# Recognition of a family 1 glycosyltransferase by a minibinder

An arginine on one of the target's helices offered a partner two kinds of chemistry: a charged tip for pairing and a long stem for packing. The rest of the site included neighbouring helical residues and an extended, proline-rich loop. The target was a glycosyltransferase family 1 protein from Pseudomonadota, and its partner was an 80-residue minibinder.

Target sequence: MGASVKPKQLIFAFPGDLSTPTGGYAYDRRIIEGLRDLGWQIELLSLGYDFPYPSQETIAKARQLLLNLRLDIPVVMDGLALGVLPEIVAELATRHPIIALIHHPLALETGLSIEQADILKASEALSLRHVKQVIVNSPTTAQHVAKFLGVQEQSIQVVFPGTDRPVLINPPEISPLSPSEGLHLLSVGSVIHRKGFDVLIAALQPLADLPWTLSIAGDISRDDVALKKLQEDIHYFGFKDRVHVLGVVTAEHMELLYGQADIFVLASRFEGYGMAYAEALARGLPVIGTNAGAISETVPAGAGLLVPPDDIKSLTAALRKVMQDRNYRFELSQGARKVAAQQSTWEDSAKRFSEIIYSFAFSDEN

Starting binder: MQKLIERVRGESVSEEERERALRKVRERMKGEKGVEIEVFDNFIAVKADGMIYIYSAKDGKLIWKLRFVDDVEIISESVE

The two are predicted to dock like this:
């Protein structure tokens, strides 16, 4: 540390509610916690709830909040808000060093029209021209930010999410639990189009003769269309007693779900990192997933079985293989444990995040 | 060493019942690698392939299973 050490102060600006139980907000919370443990003084600034499609009222309020900040304090801004506020970001950058935190480029969200994607792409690219650095969650996201959004590679830093060591939780009930004679499948994620629960349920239909149950844990409040489709498919295929949509569960309940599962499966259409896959690997859980986005980086060969996204037939075949081949499940579990030994902790991630802020938010060079 | 506590309710299990349950459990584990079996008064604990299985000593039926990563000691507690 030099003689002119800057105080560890930053503003963390984000849309909505930081407690929202999704992967992006979880990343934000855990980085903030780790930065605070490293001595950072962090002011949290919520910019409103209707991102990435803010009303003029929301934009006006965000402008007031951001442009009244104390000068020269670094601003870390979540990309869900930053990407749609280019005029505000341009003005803010004249007063503050800005670091963008990109979980997922806005235009790459599944289900967008070409027109929506073009608007979001142009907006996000324009915002990113004004930041000191862009922090991303994976090498795949870095490539997308560089190539798709036109950010120079030297302005992009990868900070992997952390993964906690699993915690052994005693089952909560003393009375006997009679697990089914079959396999427990677990899928974890918000019920949104990108997570592909429609593909998963369709893939299980030809396997109705095999003894399995499926638990789906995650926020069900973010995409009414996806939730309705999921519920309709469960009803249509007669899976009401086999597929359990649990919503948000406690951390202790989540540990029990991971511990009692035989197979983790998530048919995401895209992941910027795939935190749910990483958590399953940390618990030695055989993984079935898709080769979309960064998933093959998080789940390398030998640690899981990956199929093309939206490929119902291939997913059915992968599920059948892993369900019916116990030795293969064991091999995947061992591969998962090997990968887990090399996963970052949240402390590792926060240290790297802290170094980036110090190097680029307090530097005279751009 | 982590500890996993199995709390049990129920009637006493005879030695004959326990032996019968143990035979059922051994049959289920036939062909499994790295199987460790520990017999308690009311249940049978099995470690195999990174999983802990708890079987009733009365009838040999599975009560629950749980995946473990770090080594685990299994402890019996009666709640009656």
């Amino acid at each position: 540390m030099g003689a002119s050490v800057k105080p560890k102060q930053l503003i963390f600006a984000f849309p909505g509610d930081l407690s929202t139980p999704t992967g992006g907000y979880a990343y934000d919370r855990r980085i903030i916690e780790g930065l605070r443990d490293l001595g950072w003084q962090i002011e949290l600034l919520s910019l409103g709830y209707d991102f990435p499609y803010p009303s003029q009222e929301t934009i006006a309020k965000a402008r007031q909040l951001l442009l009244n900040l104390r000068l020269d304090i670094p601003v870390v801004m979540d990309g869900l808000a930053l990407g749609v506020l280019p005029e505000i970001v341009a003005e803010l950058a004249t007063r503050h060093p800005i670091i963008a935190l990109i979980h997922h480029p806005l235009a790459l969200e599944t289900g967008l029209s070409i027109e929506q994607a073009d608007i979001l792409k142009a907006s996000e690219a324009l915002s990113l021209r004004h930041v000191k650095q862009v922090i991303v969650n994976s090498p795949t996201t870095a490539q997308h930010v560089a190539k798709f959004l036109g950010v120079q590679e030297q302005s992009i830093q990868v900070v992997f999410p952390g993964t906690d060591r699993p915690v052994l939780i005693n089952p909560p009930e003393i009375s006997p639990l009679s697990p089914s004679e079959g396999l427990h499948l677990l899928s974890v994620g918000s019920v949104i189009h990108r997570k592909g629960f429609d593909v998963l349920i369709a893939a299980l239909q030809p396997l109705a003769d095999l003894p399995w149950t499926l638990s789906i844990a995650g926020d069900i409040s973010r995409d009414d269309v996806a939730l309705k489709k999921l519920q309709e498919d469960i009803h249509y295929f007669g899976f009401k007693d086999r597929v359990h949509v649990l919503g948000v569960v406690t951390a202790e309940h989540m540990e029990l779900l991971y511990g009692q599962a035989d197979i983790f499966v998530l048919a995401s259409r895209f992941e910027g990192y795939g935190m749910a896959y990483a958590e399953a690997l940390a618990r030695g859980l055989p993984v079935i997933g898709t080769n979309a986005g960064a998933i093959s980086e998080t789940v390398p060969a030998g640690a899981g079985l990956l199929v093309p996204p939206d490929d119902i037939k291939s997913l059915t075949a992968a599920l059948r293989k892993v369900m019916q081949d116990r030795n293969y499940r064991f091999e995947l579990s061992q591969g998962a444990r090997k990968v887990a030994a090399q996963q970052s902790t949240w402390e590792d991630s926060a240290k790297r995040f802290s170094e980036i802020i110090y190097s680029f938010a307090f530097s005279d060079e751009n | 060493m982590q500890k996993l506590i199995e709390r049990v309710r129920g009637e006493s299990v005879s030695e004959e019942e326990r032996e019968r349950a143990l035979r059922k459990v051994r049959e289920r584990m036939k062909g499994e690698k790295g199987v460790e079996i520990e017999v308690f008064d009311n249940f049978i604990a099995v470690k195999a392939d990174g999983m802990i299985y708890i079987y009733s000593a009365k009838d040999g039926k599975l009560i629950w299973k749980l995946r473990f990563v770090d080594d685990v000691e299994i402890i019996s507690e009666s709640v009656e």

Structures and outcomes alike were computed, with each verdict resting on a predicted interface rather than an experiment. Every mutant was made from the current lead, the best design up to that point, and compared with it.

## 1. Arg7Met

The sequence containing Arg7Met was predicted to bind the target more loosely. Arg7, in a binder loop, had only grazed target Ile174, whereas methionine lay against target Pro171. Binder Trp64 and Lys65 gained contacts, but binder Leu4 lost its packing against target Leu168 and Asn170, and binder Ile5 lost its backbone hydrogen bond to Asn170. Loosening of the binder's first strand probably outweighed the gains, and Arg7 was retained.

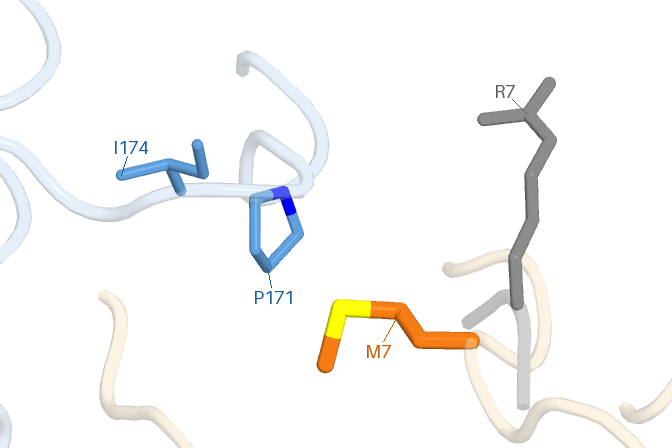
Arg7Met beside target Pro171 and Ile174, with the old side chain in gray, the new one in orange and target residues in blue. The close-ups each come from a single predicted structure, whose polar contacts are dashed; some don't hold up in repeat predictions, and the text doesn't count them.

## 2. Glu32Tyr

The Glu32Tyr mutant's computed affinity for the target was higher than that of the current lead. In this binder loop, glutamate had both rested against target Arg326 and formed a salt bridge with it. Tyrosine gave up the charge pair but kept the packing. An aromatic ring offers a broad face to an arginine side chain, which may have been worth more here than the salt bridge. The mutation was carried forward.

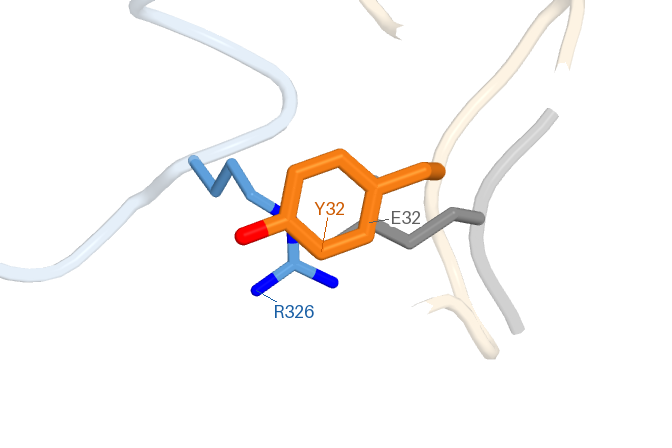
Glu32Tyr beside target Arg326.

## 3. Arg67Thr

With Arg67Thr, the binder was predicted to hold the target far less firmly. From the binder's fifth strand, Arg67 had packed against target Gly259, Gly284 and Leu285 and hydrogen-bonded to the backbone of target Ala261 and Gly284. Threonine kept only the main-chain bond to Gly259 and the contact with Leu285. It was presumably too short to replace the arginine's other bonds, and new packing by binder Leu4 and Trp64 did not compensate. Arg67 stayed.

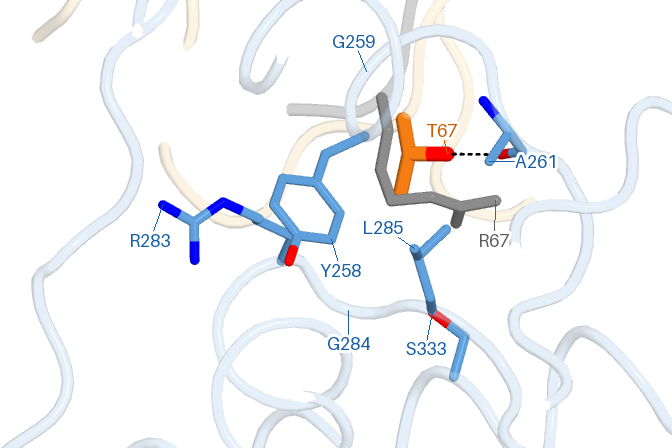
Arg67Thr among target residues including Gly259, Ala261, Gly284 and Leu285.

## 4. Asp49Tyr

The modelled complex between the target and the Asp49Tyr mutant was much less tight than that of the current lead. Asp49, in a binder loop, had rested against target Phe330. The mutant could not be placed reliably on the target, so its contacts offered no explanation. The ring's bulk or the loss of negative charge near target Arg326 may have been responsible. The mutation was dropped.

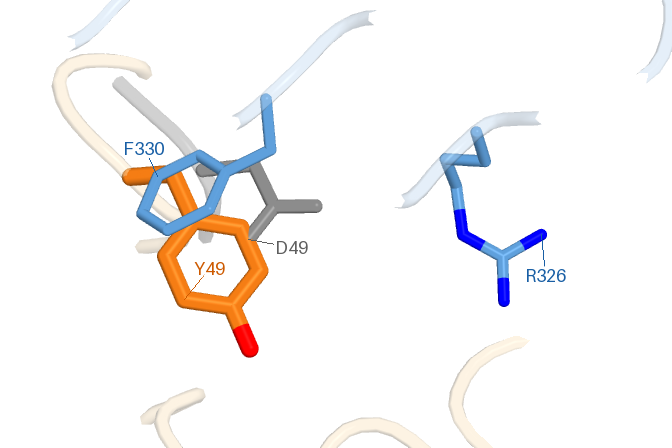
Asp49Tyr, laid onto the earlier design's pose, with target Arg326 and Phe330.

## 5. Tyr32Gln

The mutation was Tyr32Gln, and its predicted effect was a looser hold on the target. Glutamine still lay against target Arg326, while binder Arg28 gained a backbone hydrogen bond to that residue and binder Gly31 and Lys33 engaged target Asn327. Since glutamate and glutamine both ranked below tyrosine, the earlier gain probably came from the ring rather than from simply removing a charge. Tyr32 was kept.

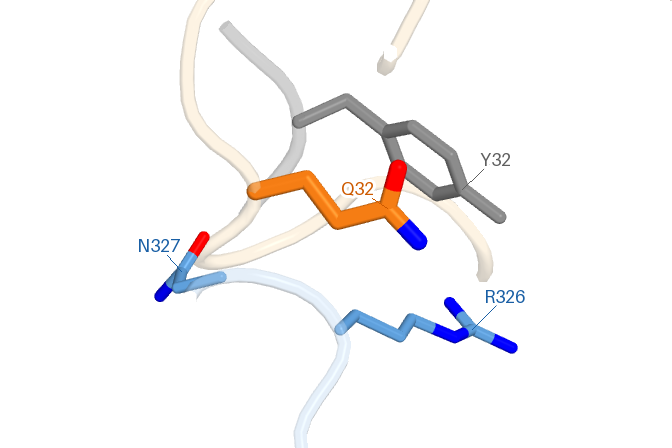
Tyr32Gln with target Arg326 and Asn327.

## 6. Leu66Arg

With Leu66Arg, the binder was expected to bind the target less avidly. Leu66, on the binder's fifth strand, had touched target Leu168, Pro171 and Gly259. Arginine kept the contacts with Leu168 and Gly259 but lost Pro171. A charged group likely suited this largely nonpolar patch less well than a compact hydrocarbon did, and the current lead was unchanged.

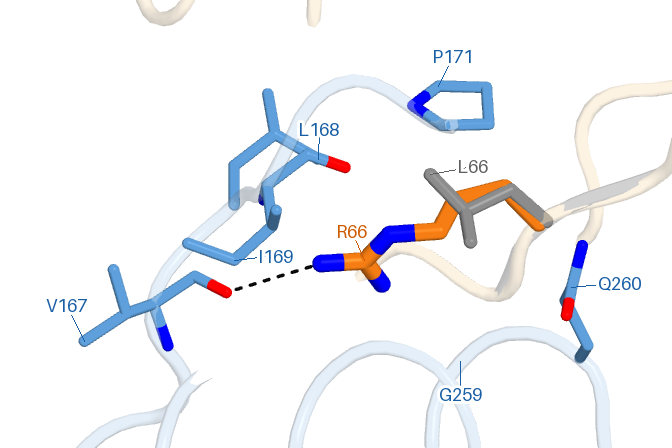
Leu66Arg among target residues including Leu168, Pro171 and Gly259.

## 7. Asp49Glu

The sequence containing Asp49Glu was predicted to bind the target more tightly. In the current lead, Asp49 touched target Phe330 but lacked the salt bridge to target Arg326 that it had made in the starting design. Glutamate made both contacts. Its extra methylene group apparently let the carboxylate reach the arginine while the side chain stayed against the phenyl ring. This mutant, which also carried Tyr32, became the current lead.

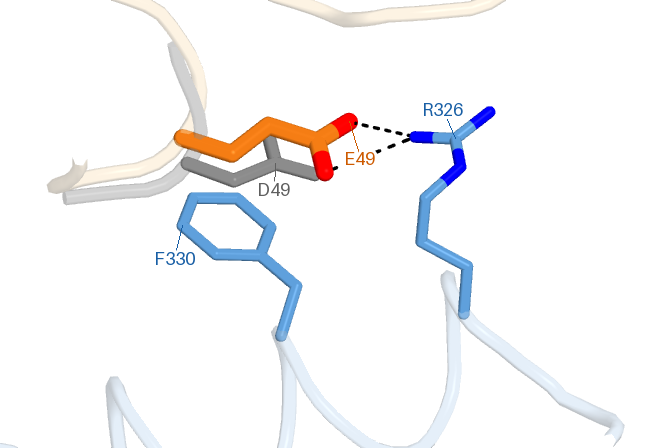
Asp49Glu with target Arg326 and Phe330.

## 8. Lys65Tyr

The Lys65Tyr mutant's computed affinity was far lower than that of the current lead. Lys65, on the binder's fifth strand, had lain against target His184 and formed a salt bridge with target Asp262. No dependable binding geometry emerged for the mutant. Tyrosine cannot supply that charge pair, a plausible cause of the decline, although a poor fit of the ring was also possible. Lys65 remained.

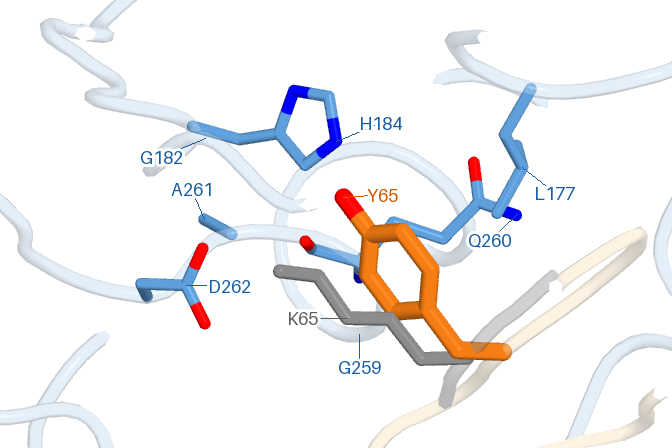
Lys65Tyr, laid onto the earlier design's pose, among target residues including Gly182, His184 and Asp262.

## 9. Ile5Asn and Arg67Val

With Ile5Asn and Arg67Val, the modelled binder held the target much less firmly. On the binder's first strand, Asn5 preserved the backbone hydrogen bond to target Asn170. Val67 touched target Arg283 and Gly284 but made none of the arginine's hydrogen bonds, and binder Asp70 lost its salt bridge to target Arg165. New contacts from binder Arg9 and Gly50 did not make up the difference. The result for Arg67Thr pointed to position 67 as a likely cause, though a cost from Ile5Asn could not be excluded. Neither mutation was kept.

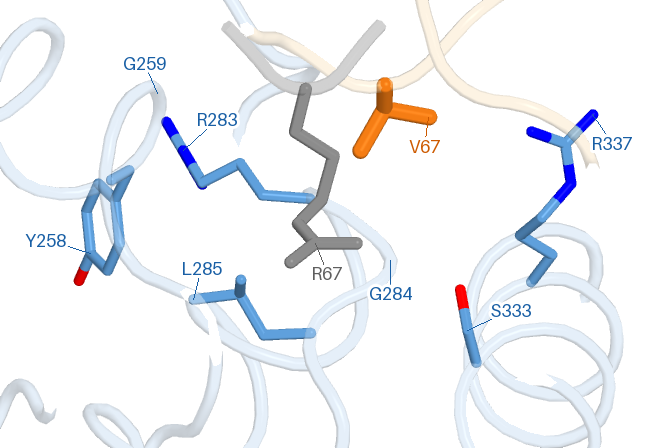
Arg67Val among target residues including Gly259, Arg283, Gly284 and Leu285.

## 10. Glu6Leu and Gly50Phe

The complex between the target and the mutant bearing Glu6Leu and Gly50Phe was predicted to be tighter than that of the current lead. Glu6, on the binder's first strand, had made no consistent target contact, whereas leucine settled against target Pro171. Gly50, in a binder loop, had merely brushed target Phe330 and Arg337, whereas phenylalanine covered both, along with target Ser333 and Gln334. Binder Arg7, Val8 and Arg9 also gained contacts along target Glu173 and Ile174.

Each mutation plausibly buried surface that had been little used, but their contributions could not be separated. Both were carried forward.

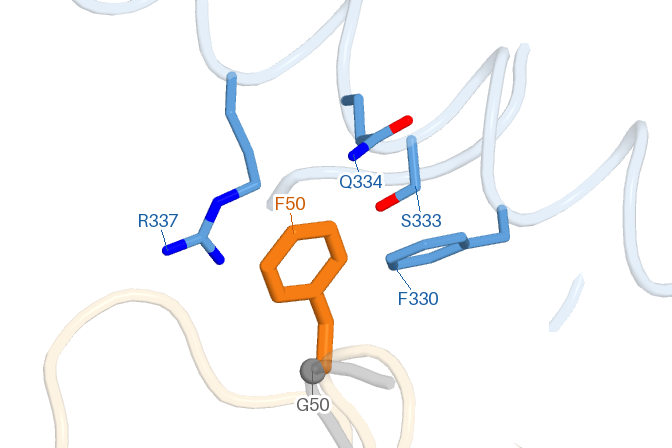
Gly50Phe with target Phe330, Ser333, Gln334 and Arg337.

## 11. Gly31Gln and Tyr32Trp

The mutations were Gly31Gln and Tyr32Trp, and the predicted hold on the target was about the same. In this binder loop, Gly31 had made a backbone hydrogen bond to target Arg326, which Gln31 only skimmed. Trp32 lay against that arginine as tyrosine had, and binder Glu49 gained packing against it. The result was consistent with either ring serving at position 32, although opposing effects of the two mutations might have cancelled. The current lead kept Gly31 and Tyr32.

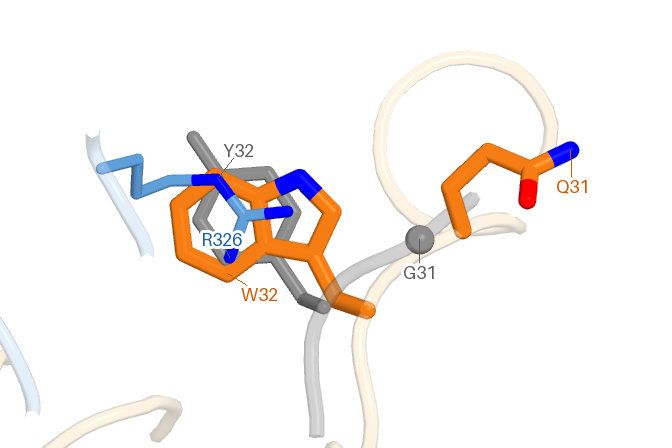
Tyr32Trp and Gly31Gln beside target Arg326.

## 12. Leu4Glu

With Leu4Glu, the binder was expected to bind the target less avidly. Glutamate, like leucine, touched target Leu168 from the binder's first strand, but the surrounding contacts shifted. Binder Gln2 left Leu168, and binder Ile5 lost its packing and backbone hydrogen bond with target Asn170. Binder Leu6 and Arg7 engaged Asn170 instead, and binder Leu66 met Leu168. Placing a carboxylate against a nonpolar side chain may have unsettled the strand. Leu4 was retained.

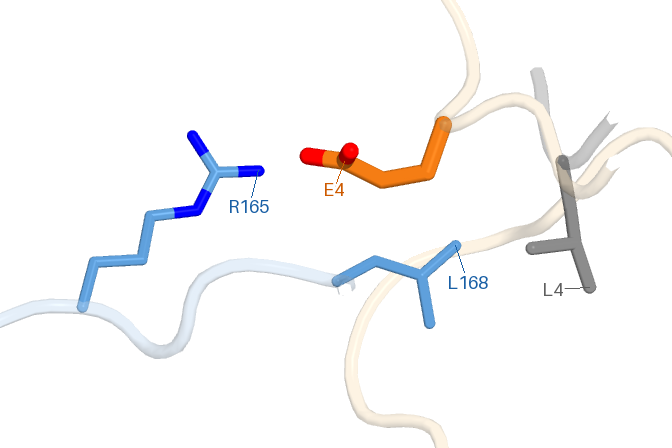
Leu4Glu with target Arg165 and Leu168, the old binder laid onto the new pose.

## 13. Glu49Val and Ile63Asn

The sequence containing Glu49Val and Ile63Asn was predicted to bind the target far more loosely. Binder Glu49 had paired with target Arg326 and touched target Phe330, while Ile63, on the binder's fifth strand, had rested on target Ile174 and Pro176. The mutant's position on the target was too uncertain for contacts to be assigned. Loss of the charge pair, the nonpolar packing or both could have been responsible, and neither mutation was adopted.

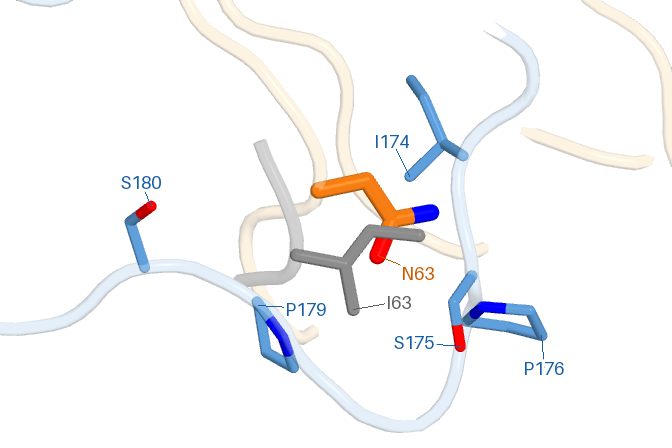
Ile63Asn among target residues including Ile174 and Pro176.

## The resulting design and the target's preferences

The best design overall was mutant 10, which carried Glu6Leu, Glu32Tyr, Asp49Glu and Gly50Phe. It ranked far above the starting binder, and its interface was predicted with confidence.

Final binder: MQKLILRVRGESVSEEERERALRKVRERMKGYKGVEIEVFDNFIAVKAEFMIYIYSAKDGKLIWKLRFVDDVEIISESVE

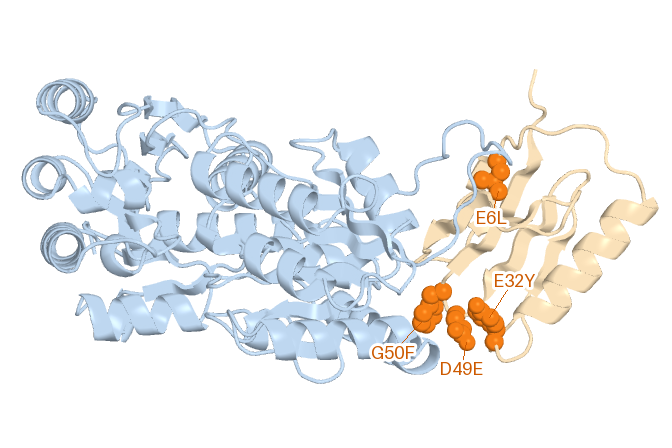
The whole final complex, with the target in pale blue, the binder in pale orange and the side chains that differ from the start as orange spheres.

The predictions favored a binder whose fifth strand combined long basic side chains with nonpolar ones. Binder Arg67 hydrogen-bonded to the target backbone around Ala261 and Gly284, binder Lys65 paired with target Asp262, and leucine was preferred to arginine between them. Along the target helix bearing Arg326 and Phe330, the preferred binder residues were an aromatic at position 32 and glutamate at 49. Binder Phe50 on that helix and Leu6 on target Pro171 were favored as a pair. The target's proline-rich loop also received nonpolar packing from binder Leu4 and Ile63, although the latter was never changed alone.

The predictions weighed most heavily against short side chains at binder position 67, tyrosine at 49 or 65, and the joint loss of Glu49 and Ile63. They also disfavored methionine at 7, glutamine at 32, and the charged replacements tried for Leu4 and Leu66.